The starting design was an 84-residue helical minibinder against a DUF4157 domain-containing protein from Alphaproteobacteria.

Starting binder: EEDIEALIKLLSKRSKFSKIFILAILFKKYFKHNFNGSDSGDAKEAKEILEKLFEMFADDNGDEERIFRLFERLLELIERILRQ

Target: MYEIRPLTAGEVALCRGIFPDPLPYEAVRLVDGPAVNDVAEIAFRNGNGAITLRRTIYFGHDYCRDFAAADLGRRSLFAHEMTHVWQWSRLGVPRFLLRYARDLIACRGRAAAMYRYQDDPADLPFTRSRLEAQAEMVGHYQVPGHQRRALIEAKLAGTGLYGR

The two are predicted to dock like this:
């Protein structure tokens, strides 16, 4: 059995503090588990903790009923996945898939490398960072004492994310 | 469903290709809804590459370099299709 729900008011407020664009927050759904989604099932059985397909976020673990009231780790995860909602919204289906695929090829198929924004050149702008690196930076910025906070702030400058 | 479970067992042996496989599934779903019945040379080749990739994912001895090259070719074709 799986749970499906809309965003809480706190979660919407959290996201409005992050994303500059109007997002259809009322259409976002959070799902505890893969439900009947074959892609989510495959992702979880291969070690992914969560997967976002357009406006639906499937959690393999670390789901909670209100991420806005959760620990910093869960808030970081939530912000990461909501960044994918934002990316899907901005790019649309085929361009998101192509961009993600290009990122994977650029990392020579190594999925872990897709997340490591800290290894990128200082002058690589946020908008040209890999999709997972973008989401990782947004998620890590939820943690006030994060060791890479100054790096992330430099990347976020001028993006509109977090009002920057 | 048994198709998903069989593929997951095969992916556990080839974990580095799991994201390529997921992307191939998503591209296949997208083409089914948007290019069903297309006879363009690029669309036909893209479909053939997708079929070959799924065959190679099921094969225990699939060549990693060939999987990667086919995926790269698939992306080139998709880019051309979407551009025109």
């Amino acid at each position: 059995m799986y749970e499906i729900r809309p965003l809480t008011a706190g979660e919407v407020a959290l996201c409005r503090g992050i994303f500059p664009d109007p997002l259809p927050y009322e259409a976002v759904r959070l799902v505890d588990g893969p439900a009947v989604n074959d892609v989510a099932e495959i992702a979880f059985r291969n070690g992914n903790g969560a997967i976002t397909l357009r406006r639906t976020i499937y959690f393999g673990h670390d789901y909670c009923r209100d991420f806005a009231a959760a620990d910093l780790g869960r808030r970081s995860l939530f912000a990461h996945e909501m960044t994918h909602v934002w990316q899907w919204s901005r790019l649309g289906v085929p361009r998101f898939l192509l961009r993600y695929a290009r990122d994977l090829i650029a990392c020579r198929g190594r999925a872990a490398a897709m997340y490591r924004y800290q290894d990128d050149p200082a002058d690589l702008p946020f908008t040209r960072s890999r999709l997972e690196a973008q989401a990782e930076m947004v998620g890590h910025y939820q943690v006030p004492g994060h060791q890479r906070r100054a790096l992330i702030e430099a990347k976020l400058a001028g993006t509109g994310l977090y009002g920057r | 469903e048994e198709d998903i479970e069989a593929l997951i067992k095969l992916l556990s042996k080839r974990s580095k290709f799991s994201k390529i496989f997921i992307l191939a599934i998503l591209f296949k779903k997208y083409f089914k809804h948007n290019f069903n019945g297309s006879d363009s040379g690029d669309a036909k080749e893209a479909k053939e590459i997708l079929e070959k990739l799924f065959e190679m994912f099921a094969d225990d001895n699939g060549d990693e370099e060939r999987i990667f090259r086919l995926f790269e070719r698939l992306l080139e074709l998709i880019e051309r299709i979407l551009r025109q």

Binder helix 2 laid I22, L23, L26 and F27 across a hydrophobic target surface that included V39, I42, L97 and A101. Helix 1 met the target around I42, while helix 4 followed it from P94 to G109, pairing binder E79 with target R102. All structures and outcomes here are computed predictions, untested by experiment.

## Design 1: K16R and E76D

After K16R and E76D, the predicted affinity for the target was higher. Binder K16 had only grazed target G109, whereas arginine hydrogen-bonded to the backbone of target R108, despite the like charge of R110 nearby. Binder E76 had lacked a steady partner, but the shorter aspartate formed a salt bridge with target R102. Either could explain the gain, and both were carried forward in the running best.

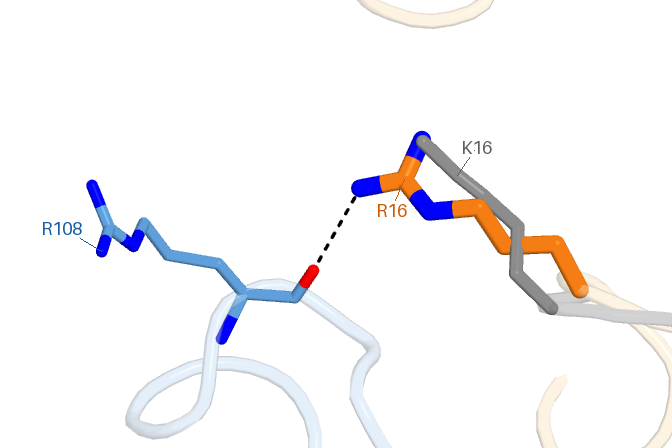
K16R beside target R108, with the old side chain gray, the new one orange and target residues blue. In every panel, a dashed line is a polar contact in that particular model; the text follows the consensus of the predictions, so the two can differ.

## Design 2: I25W and L82G

It seemed that I25W with L82G left modelled affinity much lower, and neither was kept. Tryptophan made fuller contact with target V39, but glycine gave up the leucine's hold on target P94 and R95. Binder K29 also lost its salt bridge to target D38.

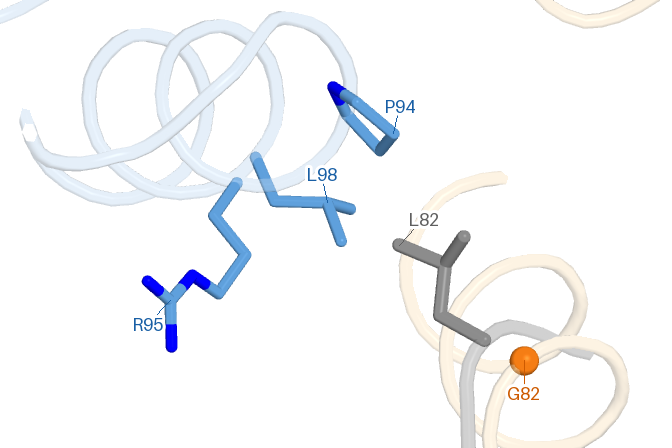
L82G near target P94, R95 and L98.

## Design 3: F68T and L82D

In this binder, F68T with L82D sharply reduced predicted binding, so the running best stood. The phenylalanine had rested against target R108 and G109, which the small threonine no longer reached. Aspartate gained a salt bridge with target R95, apparently too little to offset the removal of hydrophobic side chains.

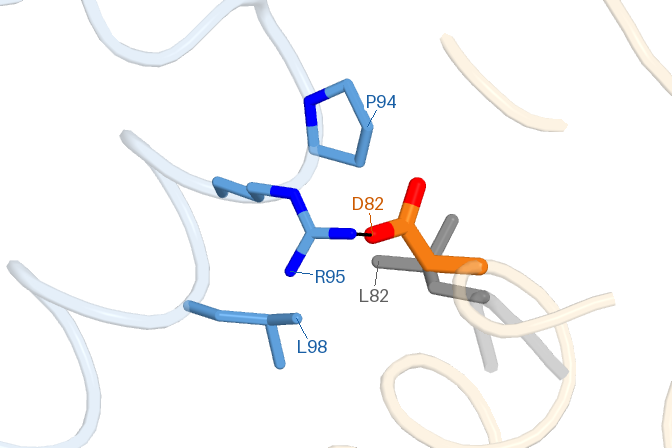
L82D near target P94, R95 and L98.

## Design 4: E79D and L82A

E79D with L82A seemed to hurt computed binding and was dropped. Aspartate preserved both the contact with target L98 and the salt bridge to R102. Alanine scarcely reached target P94, making lost packing at binder position 82 the likelier cause.

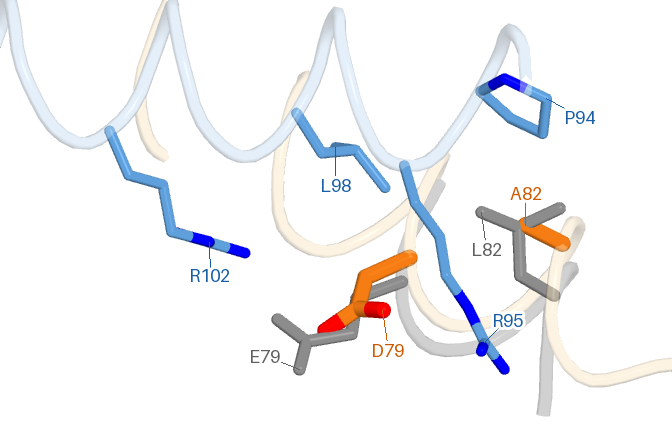
E79D and L82A with target P94, R95, L98 and R102.

## Design 5: L11V and S18L

The L11V and S18L form was predicted to grip the target about as tightly, leaving the running best unchanged. Valine lost only glancing contacts with target I42 and N46. Leucine at binder position 18 met target N46 as serine had, and this polar neighbour probably offered little reward for extra hydrocarbon.

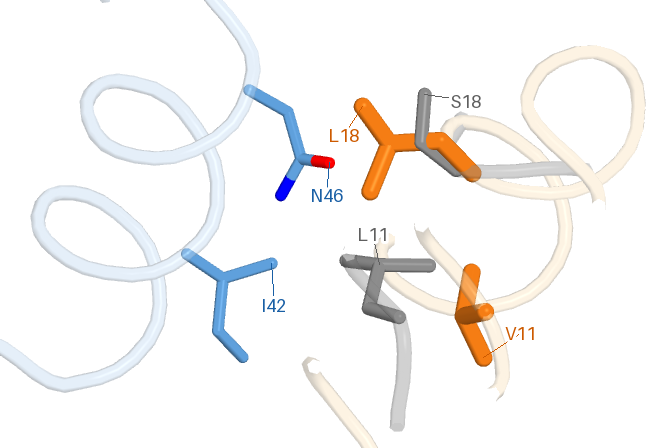
S18L and L11V beside target I42 and N46.

## Design 6: E5I and D76Q

After E5I and D76Q, the expected affinity was lower, and both were discarded. Binder position 5 had no steady target contact before or after. Neutral glutamine lost the salt bridge to target R102, suggesting that the aspartate had been useful.

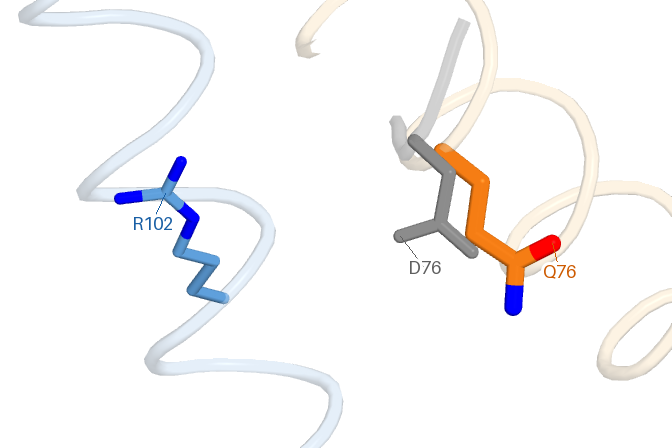
D76Q beside target R102.

## Design 7: E72G and L82F

E72G with L82F appeared to leave predicted affinity far below the running best. Glycine, which tends to destabilize helices, surrendered most of the contact with target I105. Phenylalanine touched target P94 but not R95, and binder Y30 lost P94 as binder F31 gained it. The ring may have fitted this corner poorly.

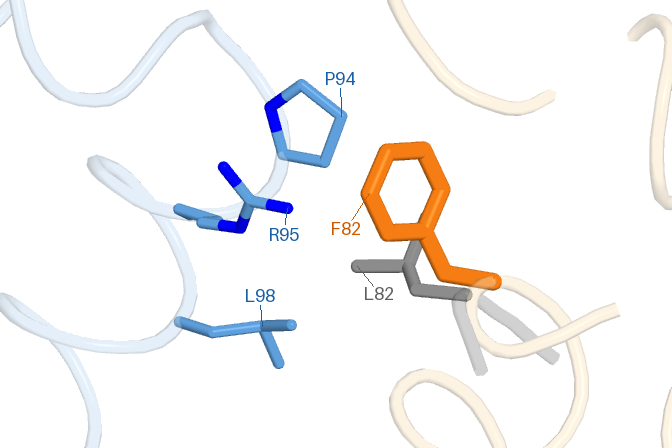
L82F near target P94, R95 and L98.

## Design 8: L23W and Y30I

L23W with Y30I greatly reduced modelled binding and was not retained. Tryptophan hydrogen-bonded to the backbone of target L97 but left Y100, and isoleucine lost target P94. Nearby binder residues K19, L26 and F27 also lost contacts, as though the bulky indole had unsettled helix 2.

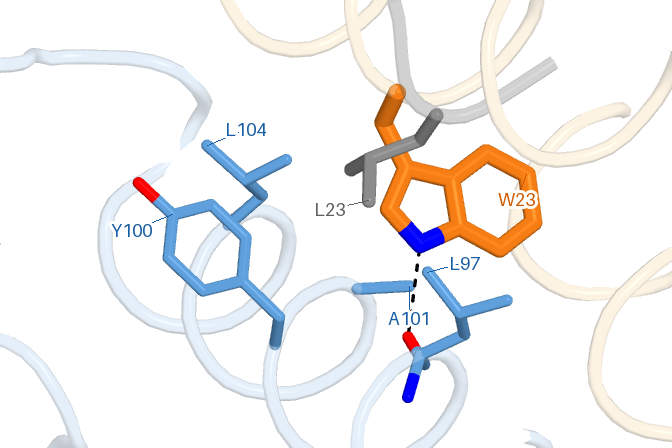
L23W among target L97, Y100, A101 and L104.

## Design 9: I8S and Y30W

I8S with Y30W seemed to help predicted binding. Serine kept target I42 but lost R45, while tryptophan kept target P94 but lost V93. Broad aromatic rings often stack well on proline, but the contacts alone did not explain the gain. Both mutations joined K16R and E76D in the running best.

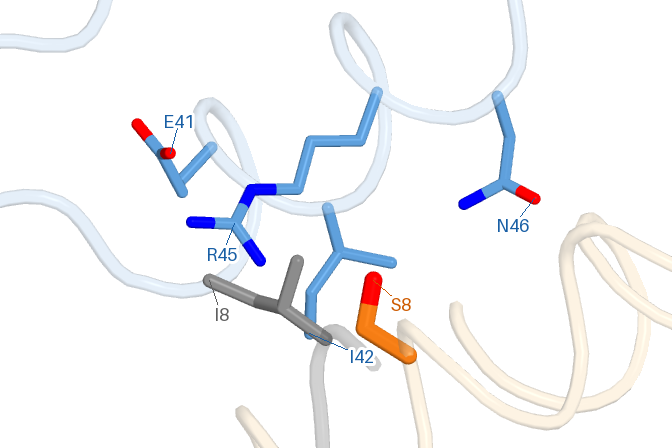
I8S beside target E41, I42, R45 and N46.

## Design 10: I22T and E72S

The I22T and E72S form was computed to hold the target about as tightly, and was not adopted. Threonine only brushed target V39 and I42, where isoleucine had sat against I42 and A43, and serine loosened the contact with target I105. A new contact between binder F27 and target A101 may have compensated.

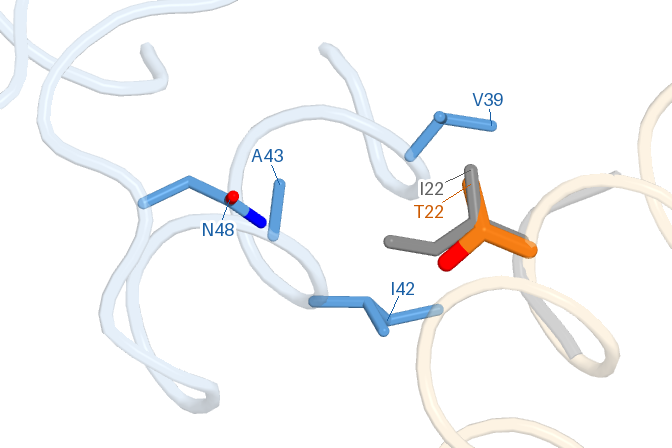
I22T among target V39, I42, A43 and N48.

## Design 11: F27L and L75S

After F27L and L75S, predicted affinity was much lower than in the running best. Binder position 27 still met target L97. Binder L75, however, had spanned target L98, A101 and R102, and serine reached only L98. Binder D76 also lost its salt bridge, so L75 may have both covered the hydrophobic surface and helped position target R102.

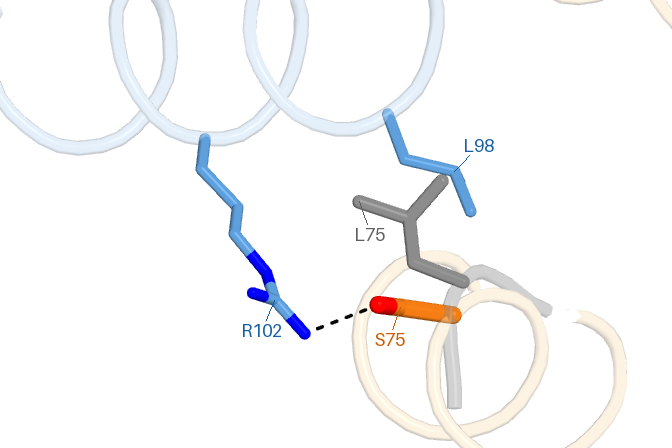
L75S near target L98 and R102, with the old binder laid onto the new pose.

## Design 12: E72T and E79V

It seemed that E72T with E79V left computed affinity far lower, and the pair was set aside. Threonine barely reached target I105. Valine stayed against target L98, but target R102 lost its salt bridges to binder positions 79 and 76. Since serine had been tolerated at position 72, the lost charge pairing was the stronger suspect.

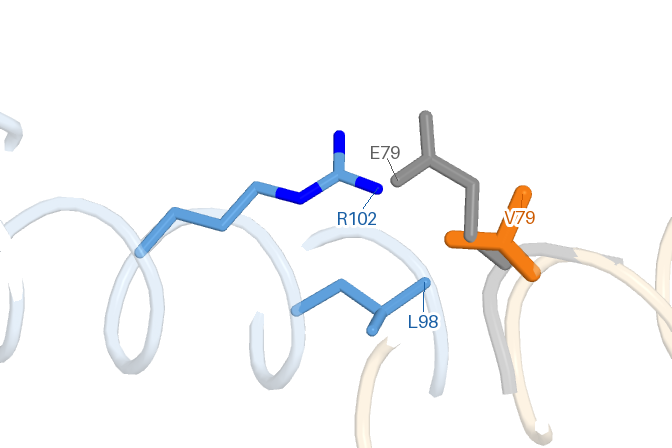
E79V beside target L98 and R102.

## Design 13: F27H and L82M

F27H with L82M strongly reduced predicted binding, and neither was carried forward. Histidine still met target L97 and methionine still met target P94 and R95, though binder F68 lost target I105. These contacts hardly explained so large a drop; placing a polar ring against leucine may have been costly.

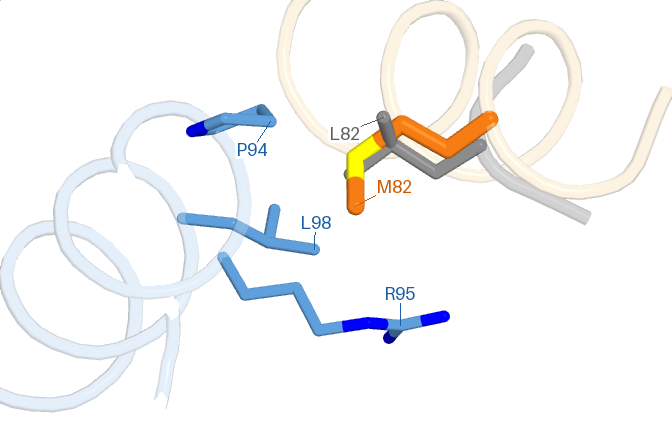
L82M near target P94, R95 and L98.

## Design 14: S12H and F71H

S12H with F71H appeared to hurt modelled binding relative to the running best. Binder H12 merely skimmed target R45 and N46. Binder H71 kept target I105 but lost A101, a nonpolar patch that probably suited phenylalanine better.

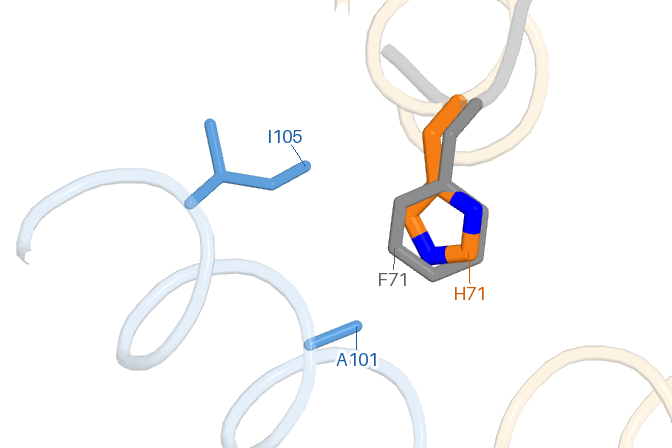
F71H beside target A101 and I105.

## Design 15: L75W and E79M

The L75W and E79M form was predicted to grip the target far less tightly and was dropped. Tryptophan added contact with target I105 and a hydrogen bond to the backbone of L98. Yet methionine could not form a salt bridge with target R102, and binder D76 lost its bridge too. Those losses plausibly outweighed the extra packing.

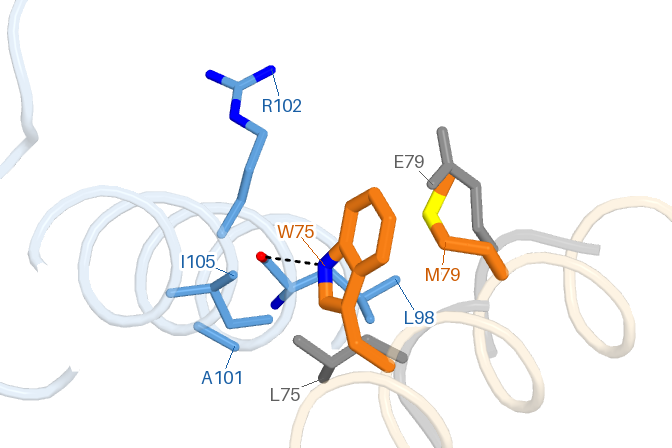
L75W and E79M with target L98, A101, R102 and I105.

## What the target wants

The overall best was design 9, carrying I8S, K16R, Y30W and E76D, with predicted binding far better than at the start.

Final binder: EEDIEALSKLLSKRSRFSKIFILAILFKKWFKHNFNGSDSGDAKEAKEILEKLFEMFADDNGDEERIFRLFERLLDLIERILRQ

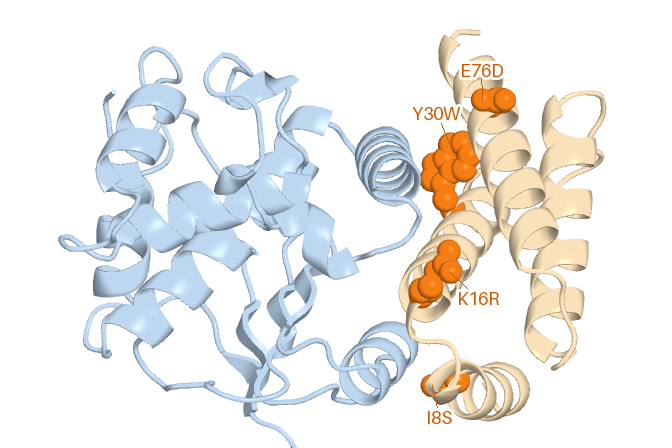
The final complex, with the target pale blue, the binder pale orange and side chains that differ from the start as orange spheres.

Because mutations came in pairs, preferences at single positions remain inferences. The predictions favored a hydrophobic binder face along target P94 to G109: leucines at 23, 75 and 82, phenylalanines at 27, 68 and 71, and an aromatic ring at 30. Beside it, they favored acidic D76 and E79 paired with target R102, and possibly R16 reaching the backbone of target R108. Binder K19, L26 and K29 also made interface contacts but were never varied.

Binder positions 8, 11, 18, 22 and 72 tolerated some change. The predictions argued against shrinking or adding polarity to the main hydrophobic anchors, placing tryptophan at 23 or 75, replacing L82, or giving up the salt bridges to target R102.